# A minibinder against the ferrioxamine B receptor

The target was the ferrioxamine B receptor of Gammaproteobacteria.

Target sequence, possibly a single domain: MYRINQTNIATKEEPTDPYRSIGEIESKGVELEAISHLSDSVRLQAAYTYTDIRYKKSSPQEQGKRAVYAPRNQASAWLSYDVKSGLLEGLTLGSGIRYVNGVTSDRLNTHTLPSYTLVDMVVGYDLSSIGLNGLSAQLNVNNLTDKRYVAACNSLSYCYFGAERSIVGSVSWAF

Starting binder: NSEREERREKIREVIKAIKELMDEIKELKKGNGSGEFDQIFNLILDSFLSALEAMVELLKEMLKQ

A model of the two together, with the target as the first chain:
């Protein structure tokens, strides 16, 4: 049995609770991750996950169908830039994308939910570089483009919308 | 007051430097093609531009104080 993430190349997962509606689920997948330090200031981080989770021992209609809440493909990339010298020393930028597809609408796989791509960002500045010692500001935005998407469905009649754009800003002052 | 005005002038210089960085990012976008990889890269660059605009606005608010 593999670790919780079921990721290391392929695995079978046996349900431990045969509580009426639960049979056996089989999980297979691949995970890839790369981190590159493009310079002292620039870092690129990318990840890809392929996941195939299916009902194996279940009702006749569900057997062999893809499990709900289980994306088939997930990809992300994050680019960060930290200014190390000059007037903008202390400036930090980060932005990335998250892509998801292959989520089924129901246990019978009637539909595949539309794919979506989300964009996130962060900016921070430590203003010590301009004589404002101890002062810093940061802004984090998730779902910058305010993409409207369905994240998952339990059934055709019960779906969850993804989180809308969220913006969190902070200013801190350490004496 | 001399110290306060010196800090305000440094903030103005940082705003100018950030706007210059934003201009460089815009020029980088112009050099990109129209392929799918270029489109993804342009989304990231647009995110950087949005982040820098937000920081400029924050710094402008600090100048009011």
């Amino acid at each position: 049995m593999y670790r919780i993430n079921q990721t290391n190349i392929a695995t079978k997962e046996e349900p431990t609770d045969p509580y009426r509606s639960i049979g056996e689920i089989e999980s297979k997948g691949v995970e890839l991750e790369a981190i590159s330090h493009l310079s002292d200031s620039v870092r690129l981080q990318a990840a890809y996950t392929y996941t195939d989770i299916r009902y194996k021992k279940s009702s006749p209609q569900e057997q062999g169908k893809r499990a709900v809440y289980a994306p088939r493909n997930q990809a992300s990339a994050w680019l960060s830039y930290d200014v190390k010298s000059g007037l903008l020393e202390g400036l930090t930028l980060g932005s990335g994308i998250r892509y998801v597809n292959g989520v089924t609408s129901d246990r019978l796989n009637t539909h595949t939910l539309p794919s979506y791509t989300l964009v996130d960002m962060v900016v921070g500045y430590d203003l010590s570089s301009i004589g404002l010692n101890g002062l810093s500001a940061q802004l984090n935005v998730n779902n910058l483009t305010d993409k409207r998407y369905v994240a998952a469905c339990n059934s055709l009649s019960y779906c969850y919308f993804g989180a809308e754009r969220s913006i969190v800003g902070s200013v801190s002052w350490a004496f | 007051n001399s110290e306060r005005e010196e800090r305000r002038e440094k903030i103005r210089e940082v705003i100018k430097a950030i706007k210059e960085l934003m201009d460089e990012i815009k020029e980088l976008k112009k050099g990109n093609g129209s392929g799918e990889f270029d489109q993804i890269f342009n989304l990231i660059l647009d995110s950087f531009l949005s982040a820098l605009e937000a920081m400029v606005e924050l710094l402008k608010e600090m100048l009011k104080q």

Nothing was measured; all structures and effects on binding were computed.

(1) The first variant combined K10R, S47N and A54R, and its predicted binding was, in short, far worse. In the starting binder, K10 had rested on target I130 and S47 on target L144, while A54 had grazed target L139. The variant could not be placed reliably on the target. Larger polar side chains may have suited these hydrophobic partners poorly, but the three effects could not be separated.

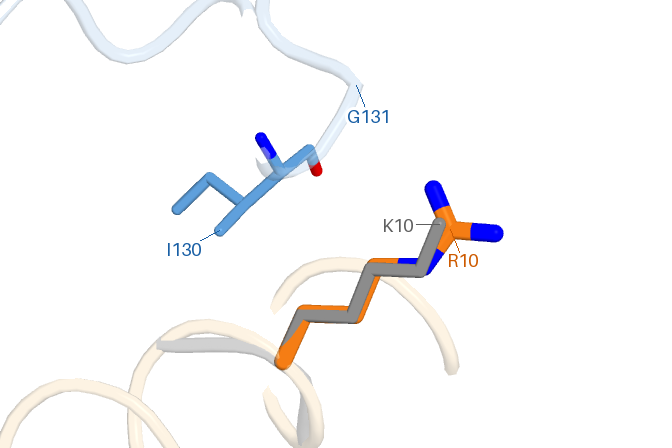
K10R overlaid on the earlier pose near target I130 and G131, with the old side chain gray, the new one orange and target residues blue. These views use one predicted model apiece and draw its polar contacts as dashes; only those that persist from model to model count as bonds in the text.

(2) The R7M variant showed poorer predicted binding than the starting design. R7, in the binder's first helix, had lain against target L132. Methionine would ordinarily suit a leucine neighbor, and with no dependable model of the new complex, the loss went unexplained.

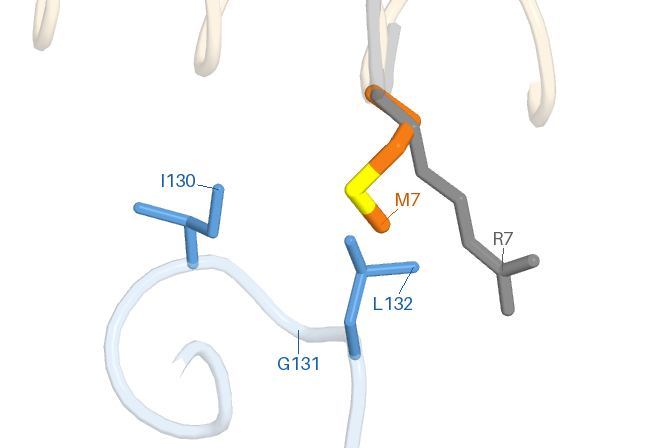
R7M beside target I130, G131 and L132.

(3) Against the starting design, S47A roughly tied on predicted affinity and was not kept. In the second helix, alanine retained serine's contact with target L144 and added target M121, while binder E13 met target L87. The serine hydroxyl appeared dispensable.

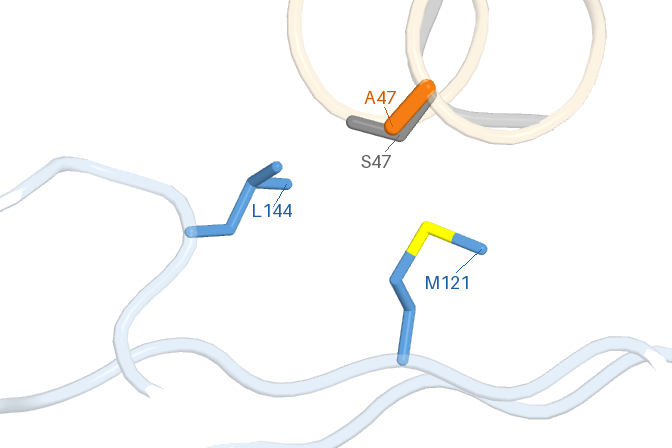
S47A near target M121 and L144, with the old binder overlaid on the new pose.

(4) F48E led to a large loss of predicted affinity. The phenylalanine, in the second helix, had covered L93, G94 and S95 on a target strand, and no convincing complex emerged without it. Glutamate probably failed both by removing a broad nonpolar surface and by bringing a charge where burial would be costly.

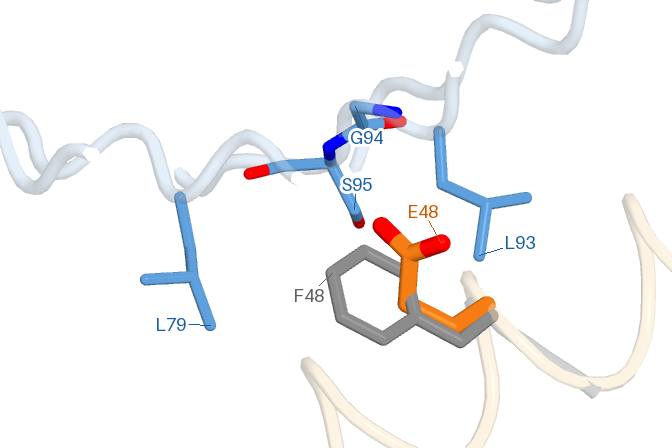
F48E overlaid on the earlier pose near target L79, L93, G94 and S95.

(5) The I18F variant was expected to bind far more tightly than the starting design, and it became the best design so far. From the first helix, isoleucine had only brushed target L88, whereas phenylalanine lay against target L88, L91 and Y125. The ring apparently filled a hydrophobic space that the shorter side chain could not span. Binder E13 also gained contact with target L87, and binder M62 with target L132.

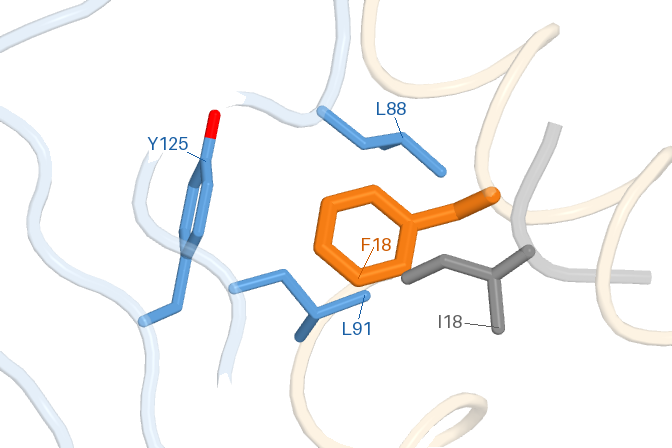
I18F among target L88, L91 and Y125.

(6) With R7Y, V14F and S47W added, the complex was predicted to be much less stable than that of the I18F design. The original residues had touched target L132, I130 and the M121/L144 pair, respectively. The variant had no trustworthy placement. Three aromatic rings may have crowded surfaces that already met, though none was tested alone.

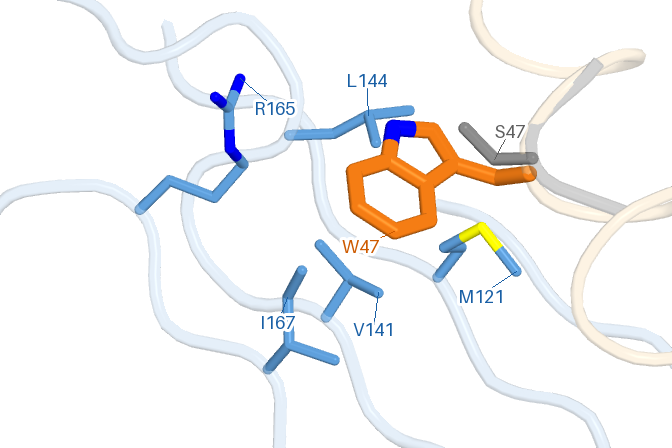
S47W overlaid on the earlier pose near target M121, V141 and L144.

(7) The computed verdict on M55I was, in a word, better, and the mutation joined I18F in the best design so far. In the second helix, methionine had reached target Y125 and A137; isoleucine kept only Y125. Binder K10 meanwhile shifted from target I130 to L87. The contacts did not account for the gain, although a less flexible side chain may have given up less freedom on binding.

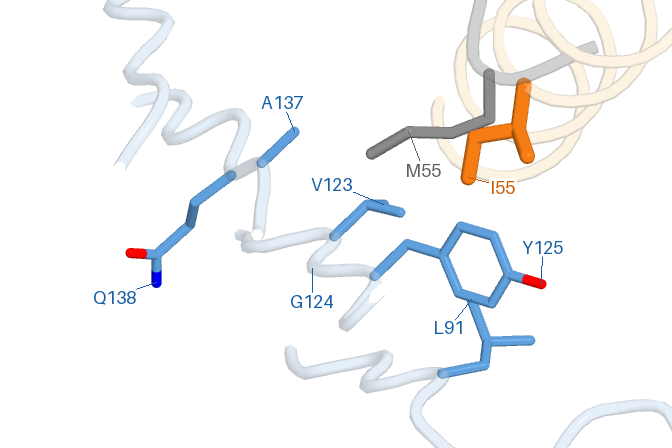
M55I near target V123, Y125 and A137.

(8) The variant carrying E13K, S47N and I55V showed weaker modelled binding than the best design so far. K13 still touched target L87, V55 still touched target Y125, and N47 added target L144 to the existing contact with M121. A polar amide among hydrophobic residues, or thinner coverage of the tyrosine by valine, could have been responsible.

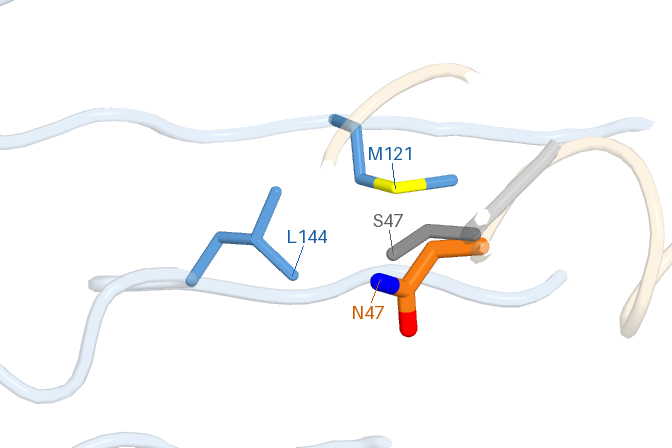
S47N beside target M121 and L144.

(9) Against the best design so far, A17F lost heavily on predicted affinity. Alanine in the first helix had sat against the target loop residues L87 and L88, and the variant found no reliable binding position. The helix probably approached this loop too closely to admit a ring.

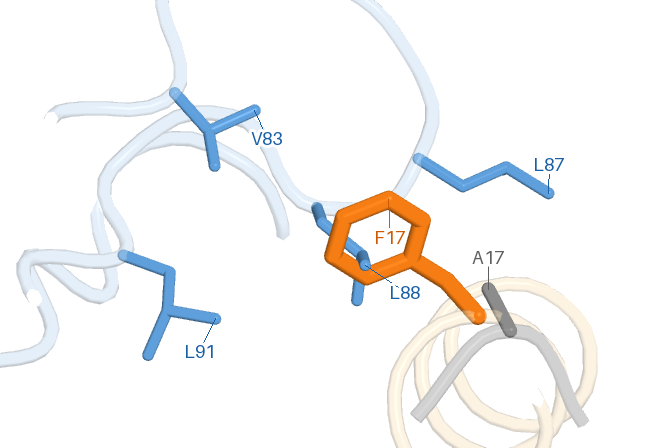
A17F overlaid on the earlier pose near target V83, L87, L88 and L91.

(10) M62I left predicted affinity about level and was not carried forward. Near the end of the second helix, methionine had touched target I130 and L132, while isoleucine reached only L132. Binder K10 lost target L87, but binder I11 picked up target I130, perhaps in compensation.

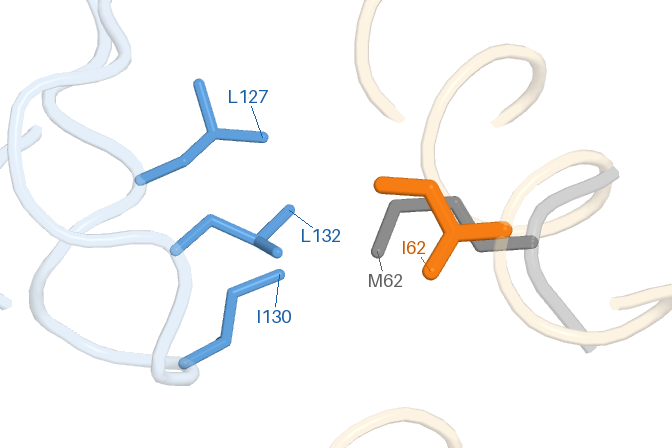
M62I beside target L127, I130 and L132.

(11) A variant combining A17V, F18I and I44W was expected to bind much more weakly than the best design so far. A17 had contacted target L87 and L88, F18 target L88, L91 and Y125, and I44 target V119; the new contacts could not be established. Undoing the favorable I18F mutation probably contributed, which left the cost of extra bulk at binder positions 17 and 44 uncertain.

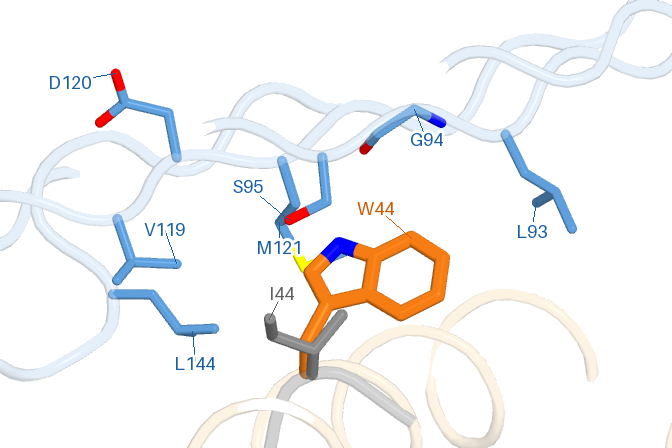
I44W overlaid on the earlier pose near target S95, V119, M121 and L144.

(12) With E13K alone, the modelled complex was about as stable as before, and the mutation was set aside. Both side chains lay against target L87, although binder K10 lost its contact with that leucine. Tolerance of the charge reversal suggested that position 13 used the hydrocarbon portion of its side chain. It also pointed to S47N or I55V as the likelier liability in variant 8.

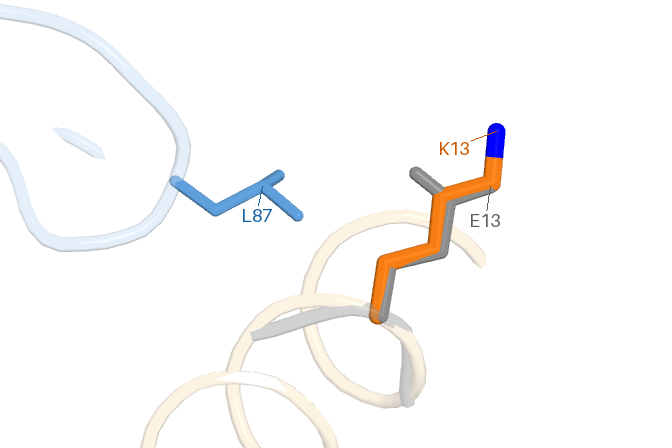
E13K beside target L87.

(13) The predicted effect of I44V was essentially neutral, and isoleucine stayed. This second-helix position traded target V119 for target L144. One aliphatic contact apparently served about as well as the other.

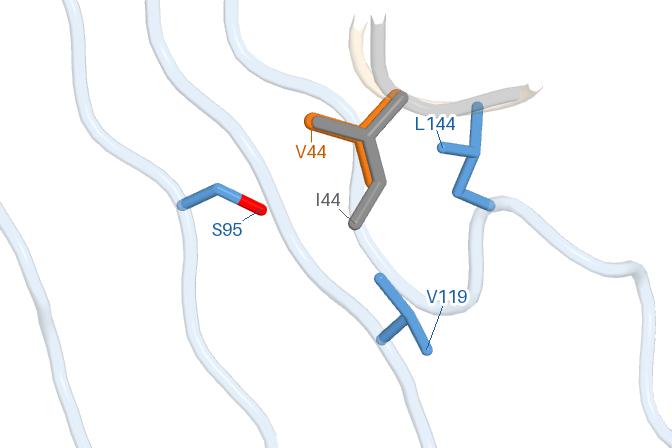
I44V near target S95, V119 and L144.

(14) The F18L variant showed poorer computed binding. Leucine held target L88 but lost L91 and Y125. Elsewhere, binder R7, V14 and A51 gained target L132, Y125 and L139, respectively, while binder K10 lost target L87 and binder M62 lost target I130. Like isoleucine, leucine seemed to lack the reach and flat face of the ring, so hydrophobicity alone was probably insufficient here.

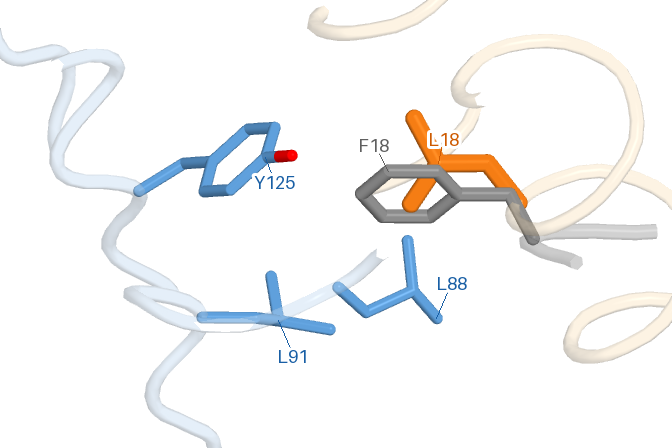
F18L among target L88, L91 and Y125.

(15) The combination of E13K, S47G and A51G won on predicted affinity against the best design so far and replaced it. K13 kept the contact with target L87. S47 and A51 had rested on target M121 and V123, respectively, whereas G47 only skimmed those two and G51 skimmed target V123 and L139. Binder I11 gained target I130, binder I44 gained target S95, and binder K10 lost target L87. Glycine usually destabilizes a helix, but here it may have let the second helix settle closer to the target strands. The neutrality of E13K alone favored a role for the glycines, though neither was tested separately.

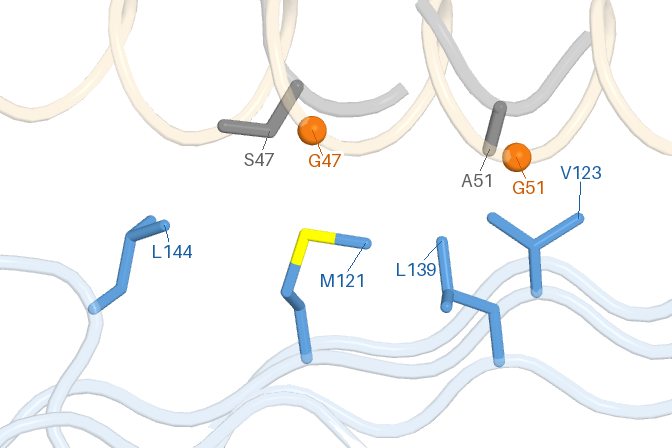
S47G and A51G facing target M121, V123, L139 and L144.

(16) L43A brought little change in predicted affinity and was not adopted. Leucine in the second helix had touched target L144 and T145; alanine kept L144, and binder L59 gained target Y125. A large side chain seemed unnecessary at position 43.

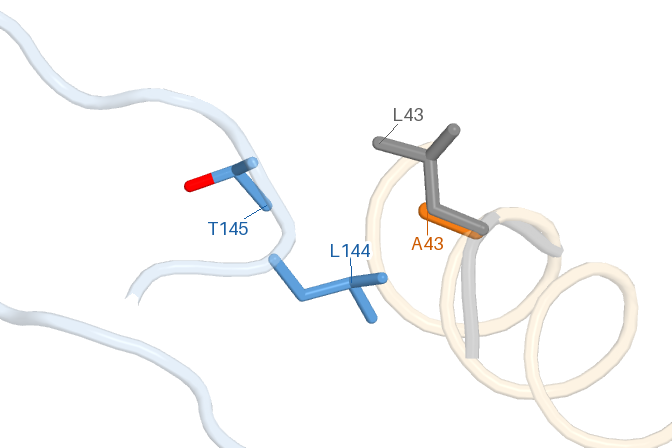
L43A beside target L144 and T145.

The best design overall was variant 15, which carried E13K, I18F, S47G, A51G and M55I. It was predicted to bind far better than the starting design, and its interface was modelled with confidence.

Final binder: NSEREERREKIRKVIKAFKELMDEIKELKKGNGSGEFDQIFNLILDGFLSGLEAIVELLKEMLKQ

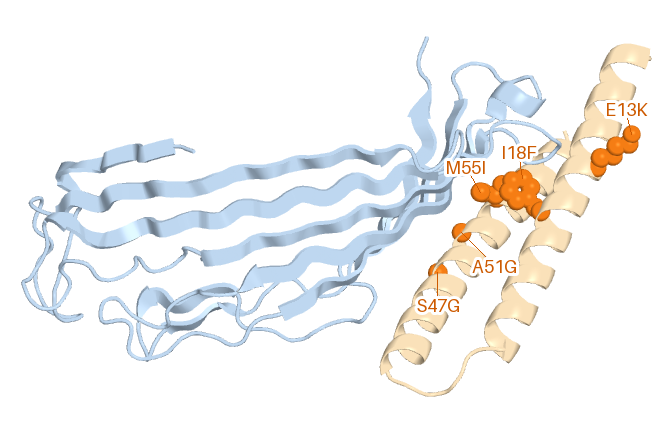
The final complex, with the target pale blue, the binder pale orange and side chains that differ from the start as orange spheres.

The predictions favored two helices presenting a closely fitted hydrophobic face. In the binder's first helix, the clearest preference was for phenylalanine at 18, spanning target L88, L91 and Y125. Around it, V14, L21 and a small A17 met the target's L87/L88 loop, I11 met target I130, and K10 formed a hydrogen bond to the backbone of target S129. In the second helix, F48 covered target L93, G94, M121 and V123, isoleucine was preferred to methionine at 55 against target Y125, and glycines at 47 and 51 were favored together, alongside K13. Binder position 13 accepted either charge, and positions 43, 44 and 62 tolerated the aliphatic replacements tried.

The predictions argued against aliphatic substitutes at 18, a ring at 17, a negative charge at 48 and methionine at 7. Combinations that put asparagine or tryptophan at 47 also fared poorly. Added bulk appeared to help only where the interface had room for it.